# Editing a nanobody against a DUF1566 domain-containing protein

Target, a DUF1566 domain-containing protein from uncultured Thiodictyon sp.: MPIKSRKLQLDNVTGLIWEVKTADGGLRDQNNTYSWYNPDPATNGGSAGFLNFGVCTGGISCDTDGYVQAVNAQGLCGAADWRMPDPRELLSIVSNDRVSTIDLVYFPNSPAGSFVWSSSPYAGYSNAAWAVNFYDGSVNGYGKGGGVSVRLVRGGQ

Starting nanobody (VHH): EVQLQASGGGLVQAGGSLRLSCAASGRTSDIYVMAWFRQAPGKEREFVTAIRWKAGATSYTDSVKGRFTISRDNAKNTVYLEMNSLKPEDTAVYYCATVTKDNRFFGLSPDDFDYWGQGTQVTVSS

Here is the predicted structure of the unmutated complex.
């Protein structure tokens, strides 16, 4: 039976702990979108991106940096070390046997065709970052001003 | 096709204020984002601020945050840029630009924007 109310999902193969989104209109709602923003010049690839340009709830800065800070401030499942996944981590939750790409048994509240931001700036263009298209599992550079979903992760350290 | 007309530039002393307008015409139902860019002599055109047309979300480059405010009047298909506490470094030609619904994954580069208005000169004297 699907687990639709849990807040996290352990991946037994990778040992990563993944955020499970909600459908409640709250901070972690599946329909919230975020611009890509990272103010740290050591890791942002040369452009910080778009501050607060997403469309989200919770009274936060609607960008990737603001979302990470807000989830950690709430202490989701007692943890404060949630982070953006890199592209390889996101690809590890792509379903290998489907045209549509995420297993809703393990990740409920995942709108079909969602793009999801990674932590990684796009090497060929500083105004882009890597995202995964969960409609088909492709990985491409997308402009940092785009409104895209986010799913946080812990572990891998 | 979207046509954009920017206006409201002028000469102002440091510490002063100006209000720019950008009126859109043509296929205005296609507008997704309106933005202001500026270009100082000898420099590349740079992003200043943007507003999502329907949702109203705004973003600002760091150097203007707290001094500039972008707003929109959807009934008039017009965006405004309120510029306060102007500095000589704000001297530039200001351009409005738009991203249409087909290009929703834009970045901060001028190359990401689909339609451009002619510029309006802002000059801030010391």
């Amino acid at each position: 039976m699907p687990i639709k109310s849990r807040k996290l999902q352990l991946d037994n193969v990778t040992g990563l702990i993944w955020e499970v989104k909600t459908a409640d209109g709250g901070l972690r709602d599946q329909n919230n979108t975020y611009s890509w923003y990272n103010p740290d010049p050591a890791t942002n690839g040369g452009s910080a991106g778009f501050l607060n340009f997403g469309v989200c709830t919770g009274g936060i800065s609607c960008d990737t940096d603001g979302y990470v800070q807000a989830v950690n401030a709430q202490g989701l499942c007692g943890a404060a070390d949630w982070r953006m996944p890199d592209p390889r981590e996101l690809l590890s939750i792509v379903s290998n046997d489907r045209v549509s790409t995420i297993d809703l048994v393990y990740f409920p509240n995942s709108p079909a065709g969602s793009f999801v931001w990674s932590s990684s700036p796009y090497a060929g263009y500083s105004n882009a970052a890597w995202a995964v298209n969960f409609y088909d599992g492709s990985v491409n550079g997308y402009g940092k001003g785009g409104g895209v979903s986010v799913r946080l992760v812990r572990g891998g350290q | 096709e979207v046509q954009l007309q920017a206006s409201g530039g002028g000469l102002v002393q440091a510490g002063g204020s100006l209000r720019l307008s950008c009126a859109a015409s043509g296929r205005t139902s296609d507008i997704y984002v309106m933005a202001w860019f500026r270009q100082a002599p000898g420099k590349e055109r740079e992003f200043v601020t943007a507003i999502r047309w329907k949702a109203g979300a705004t973003s600002y480059t760091d150097s203007v945050k707290g001094r500039f405010t972008i707003s929109r009047d959807n009934a008039k298909n017009t965006v405004y840029l309120e510029m306060n506490s102007l500095k000589p470094e704000d001297t530039a030609v200001y351009y409005c630009a738009t991203v249409t619904k087909d290009n929703r994954f834009f970045g901060l580069s001028p190359d990401d924007f689909d339609y451009w208005g002619q510029g309006t000169q802002v000059t801030v004297s010391s």

The site consisted mostly of target loops. Target Phe50 and Phe53 met the binder's Val33, Phe47, CDR2 and part of CDR3, while CDR3 also reached target Tyr125 and the stretch from Tyr142 to Val148. Numbering runs sequentially along each chain, without an antibody scheme.

Nothing was measured in a lab: structures and outcomes alike were computed predictions. Each candidate was made from, and compared with, the best design so far, called the parent sequence.

## Candidate 1: A57P

Ala57 in CDR2 only grazed target Asn52, Phe53 and Gly54. With A57P, the binder's predicted hold on the target loosened. No reliable pose emerged, but proline restricts the backbone and removes its NH, which may have disturbed CDR2.

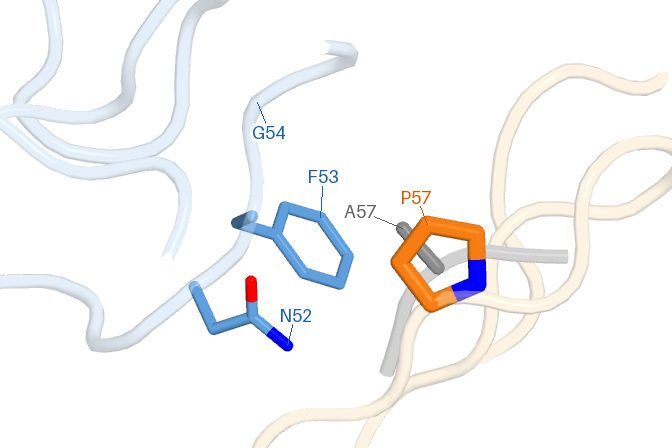
A57P beside target Asn52, Phe53 and Gly54, with the old side chain gray, the new one orange and target residues blue. Dashes in these pictures mark polar contacts in a single prediction; the text counts only contacts that most of the models share.

## Candidate 2: F106T

Phe106 in CDR3 lay against target Phe50, Phe53 and Gly145, sharing a backbone hydrogen bond with that glycine. Following F106T, predicted binding was greatly reduced. The binder could not be placed with confidence. Threonine was probably too small and polar to replace a ring nestled against two target aromatics.

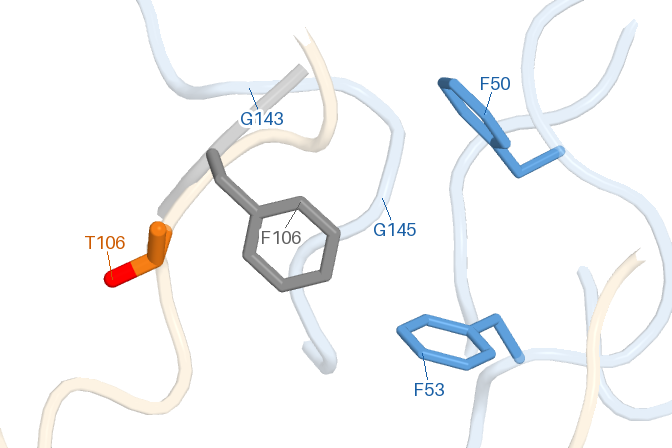
F106T with target Phe50, Phe53, Gly143 and Gly145.

## Candidate 3: L108R

Leu108 in CDR3 rested on target Phe50. The computed effect of L108R on binding was unfavorable. The pose was uncertain, though a long, charged side chain plausibly suited this hydrophobic contact poorly.

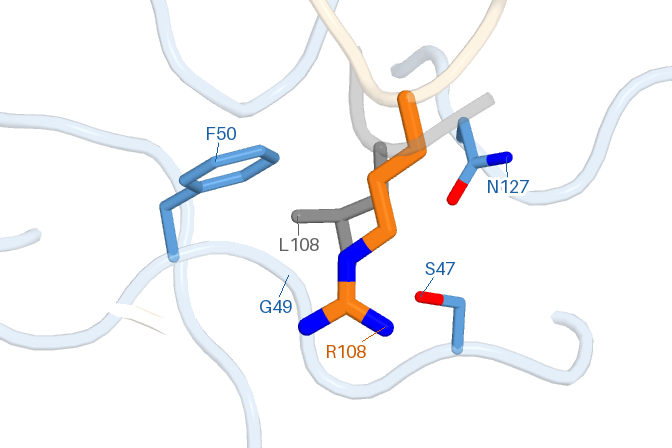
L108R near target Ser47, Gly49, Phe50 and Asn127.

## Candidate 4: S59F

Ser59 in CDR2 hydrogen-bonded to the backbone of target Leu51 and touched Phe53. Given S59F, the candidate was expected to fall far short of the parent sequence in binding. No dependable pose was found. Phenylalanine removed the hydroxyl and probably added more bulk than the space allowed.

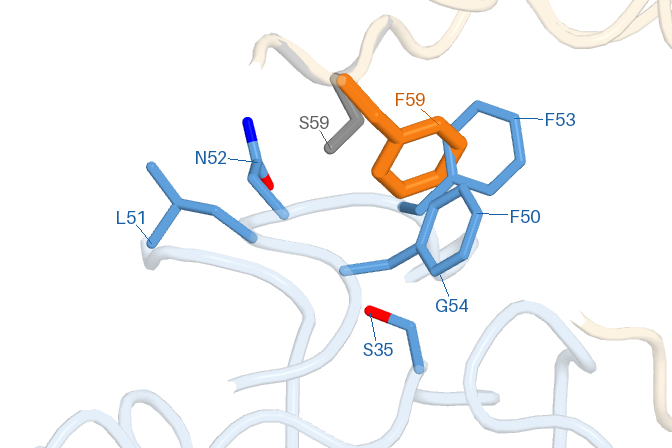
S59F laid onto the parent's pose, near target Phe50, Leu51, Asn52 and Phe53.

## Candidate 5: F105W and L108P

In CDR3, Phe105 contacted target Tyr142 and Val148 and shared a backbone hydrogen bond with Gly143, while Leu108 touched target Phe50. According to the model, F105W with L108P likely enhanced binding, and both edits entered the parent sequence.

Trp105 occupied a different patch, formed by target Tyr122, Tyr125, Ala128 and Gly141. Pro108 met target Gly49 and Phe50, and binder Ala50 and Ser59 also gained contact with Phe50. The broad indole may have suited the tyrosines while proline steadied the loop, but this candidate alone could not divide the credit.

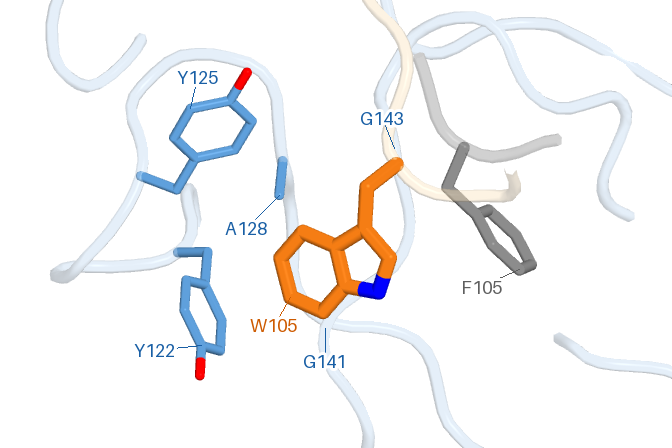
F105W with target Tyr122, Tyr125, Ala128, Gly141 and Gly143, the old binder laid onto the new pose.

## Candidate 6: F106Y

Binder Phe106 still sat against target Phe50, Phe53 and Gly145. For F106Y, the model expected binding to fall. Tyrosine kept those contacts and added hydrogen bonds to the target backbone at Lys144 and Gly145, so the contacts did not explain the loss. Partly burying a hydroxyl may have cost more than the bonds repaid.

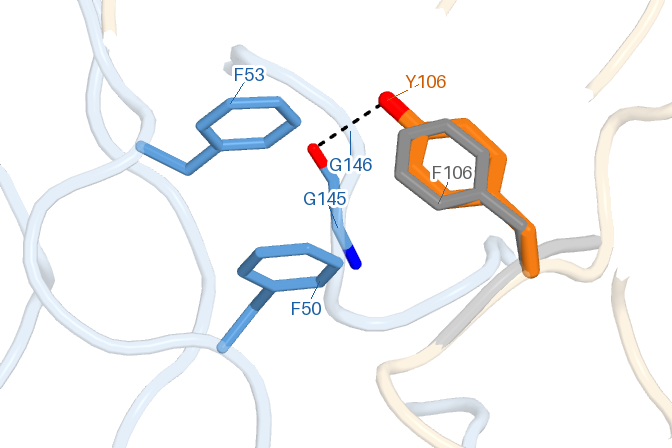
F106Y with target Phe50, Phe53, Gly145 and Gly146.

## Candidate 7: T58V

Thr58 in CDR2 lightly brushed target Asn52 and Phe53. With T58V, the modelled hold on the target was essentially unchanged, and the parent sequence kept threonine. The similarly shaped valine made the same faint contacts, suggesting that the hydroxyl mattered little.

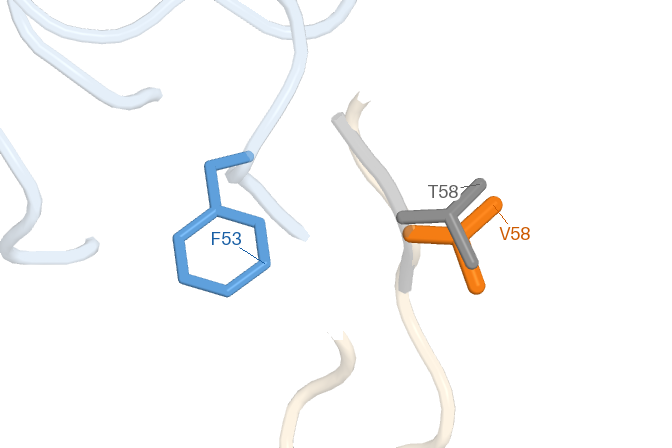
T58V beside target Phe53.

## Candidate 8: K54D

Lys54 in CDR2 had no lasting contact with the target. Following K54D, predicted binding was enhanced, and the edit was carried forward. Aspartate made no lasting contact either, leaving the gain without a direct explanation. Reversing the charge may have altered longer-range electrostatics or the loop's preferred shape.

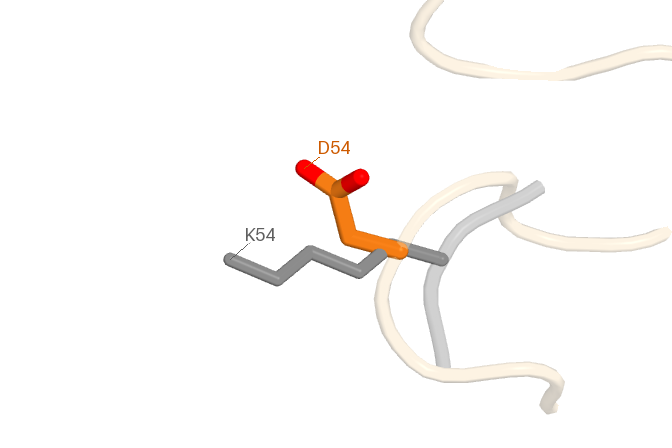
K54D, with no target residue near enough to draw.

## Candidate 9: S59K

Binder Ser59 now touched target Phe50 and Phe53 while bonding to the Leu51 backbone. The computed effect of S59K on binding was strongly unfavorable. No trustworthy pose resulted. Like phenylalanine, lysine was probably too large for a spot where serine made a close polar contact.

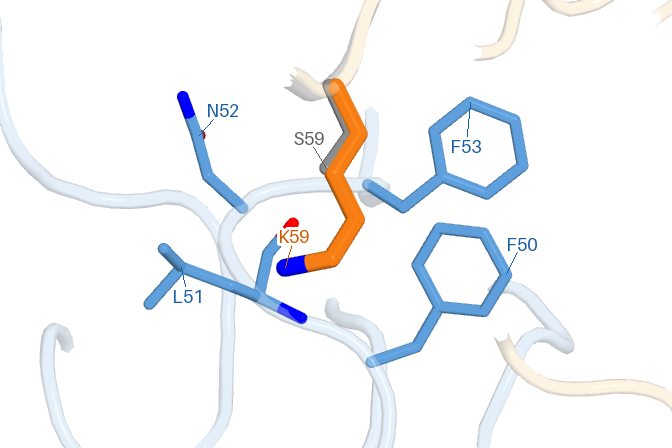
S59K laid onto the parent's pose, with target Phe50, Leu51, Asn52 and Phe53.

## Candidate 10: S109T

Ser109 in CDR3 only just reached target Asn127. Given S109T, the candidate was expected to bind about as well as the parent sequence, so serine stayed. Threonine formed a hydrogen bond to Asn127, but such a bond may merely replace one to water.

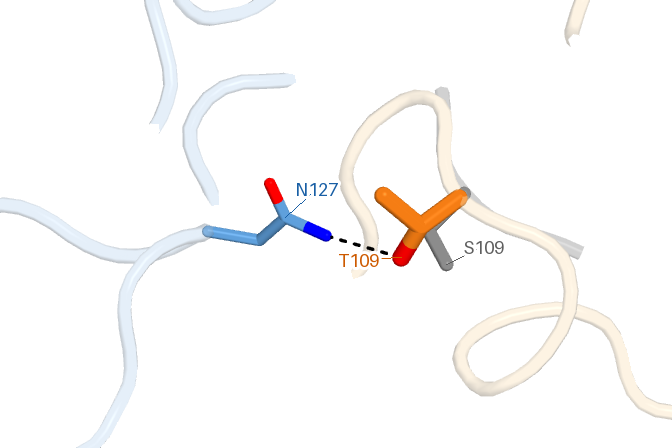
S109T beside target Asn127.

## Candidate 11: P108L

Binder Pro108 lay against target Gly49 and Phe50, and P108L restored the starting residue. By the model's account, this likely diminished binding. Leucine touched the same two residues, so proline's advantage may have come from restraining CDR3. The reversal showed that Pro108 contributed when Trp105 was present.

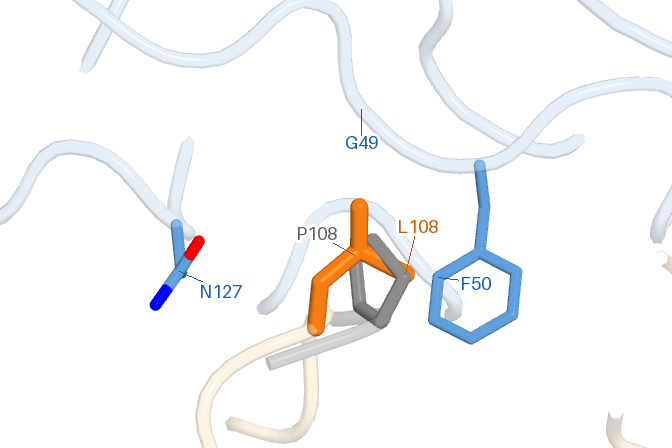
P108L with target Gly49, Phe50 and Asn127.

## Candidate 12: D112L

Asp112 in CDR3 hydrogen-bonded to target Tyr125 and Asn127. For D112L, the model expected binding to fall sharply. The complex had no reliable arrangement. Leucine resembles aspartate in shape, but its side chain cannot accept hydrogen bonds, so the edit probably removed a polar anchor.

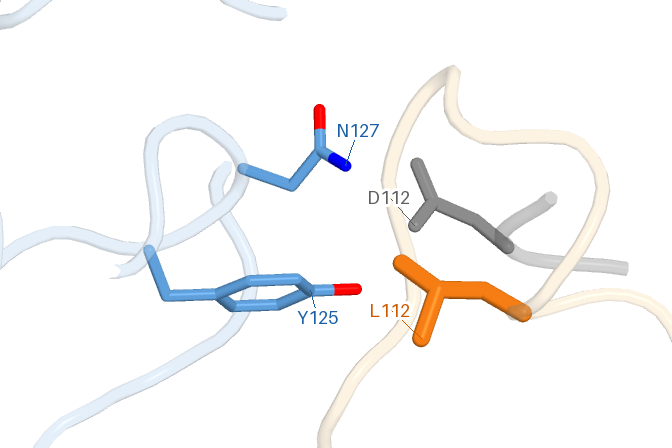
D112L with target Tyr125 and Asn127.

## Candidate 13: W105F and F106Y

Binder Trp105 contacted target Tyr122, Tyr125, Ala128 and Gly141, and binder Phe106 met target Phe50, Phe53 and Gly145. With W105F and F106Y, the predicted hold loosened.

Both new rings kept those partners, and Tyr106 added a hydrogen bond to the Gly145 backbone, but binder Arg104 lost contact with target Tyr142. Because F106Y had already been unfavorable alone, the result did not establish whether tryptophan outdid phenylalanine at 105.

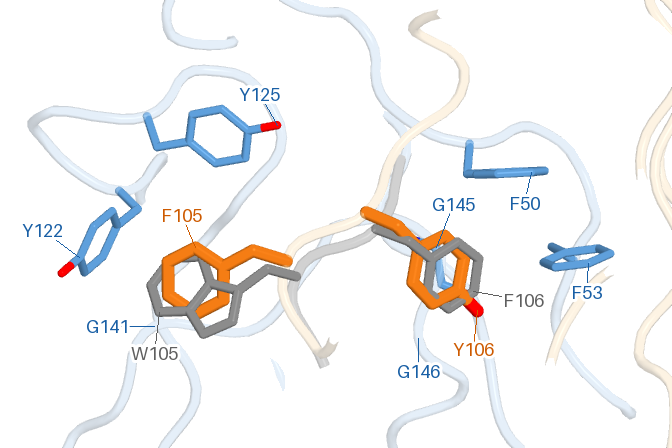
W105F and F106Y among target Phe50, Phe53, Tyr122, Tyr125, Gly141 and Gly145.

## Candidate 14: T58S and S59T

Binder Thr58 skimmed target Asn52 and Phe53, while binder Ser59 touched target Phe50 and Phe53 and bonded to the Leu51 backbone. Following T58S and S59T, predicted binding was greatly reduced.

Both positions kept their contacts, and binder Pro108 lost its contact with target Gly49, which hardly explained so large a drop. The earlier sensitivity of position 59 suggested crowding by threonine's extra methyl group, but neither edit was tested alone.

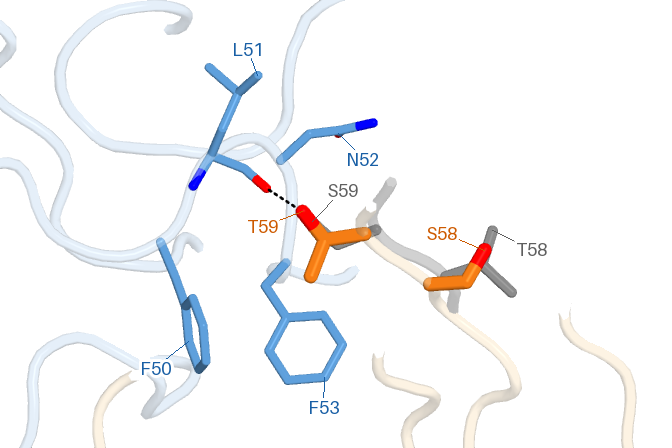
T58S and S59T with target Phe50, Leu51, Asn52 and Phe53.

## Candidate 15: D111G

Asp111 in CDR3 made no persistent target contact. The computed effect of D111G on binding was favorable, and the edit was kept. Glycine also lacked a steady contact, but binder Ser109 gained a hydrogen bond to target Asn127. Extra backbone freedom, or the loss of a charge beside Asp112, may have let the loop settle better.

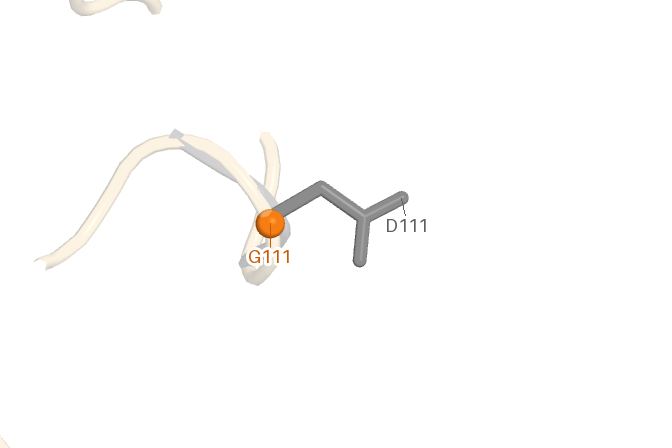
D111G, with no target residue near enough to draw.

## The resulting design

The best design overall carried K54D, F105W, L108P and D111G: EVQLQASGGGLVQAGGSLRLSCAASGRTSDIYVMAWFRQAPGKEREFVTAIRWDAGATSYTDSVKGRFTISRDNAKNTVYLEMNSLKPEDTAVYYCATVTKDNRWFGPSPGDFDYWGQGTQVTVSS

It was predicted to bind far better than the starting nanobody, with moderate confidence in the modelled interface.

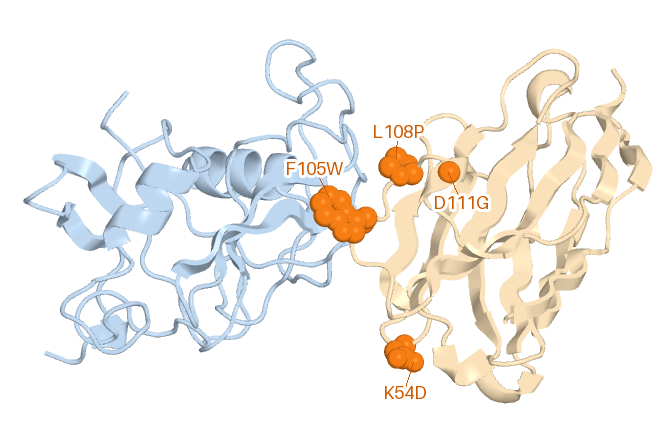
The whole final complex, with the target pale blue, the binder pale orange and side chains that differ from the start as orange spheres.

## What this target wants from a binder

The predictions favored close, largely nonpolar packing around target Phe50 and Phe53. That meant phenylalanine at binder position 106, proline at 108 and a small serine at 59, bonded to the target's Leu51 backbone. Binder Val33, Phe47, Ala50 and Arg52 completed this surface but were never varied.

Across the site, the predictions favored Asp112 as a hydrogen-bond acceptor for target Tyr125 and Asn127. An aromatic ring at binder position 105 covered target Tyr122 and Tyr125, although tryptophan's own benefit was never isolated. Away from direct contact, aspartate was preferred at 54 and glycine at 111, while T58V and S109T made little difference.

The predictions argued against proline at 57, large side chains at 59, the T58S and S59T pair, threonine or tyrosine at 106, arginine or a return to leucine at 108, and leucine at 112. An added hydrogen bond was not by itself a sign of better predicted binding.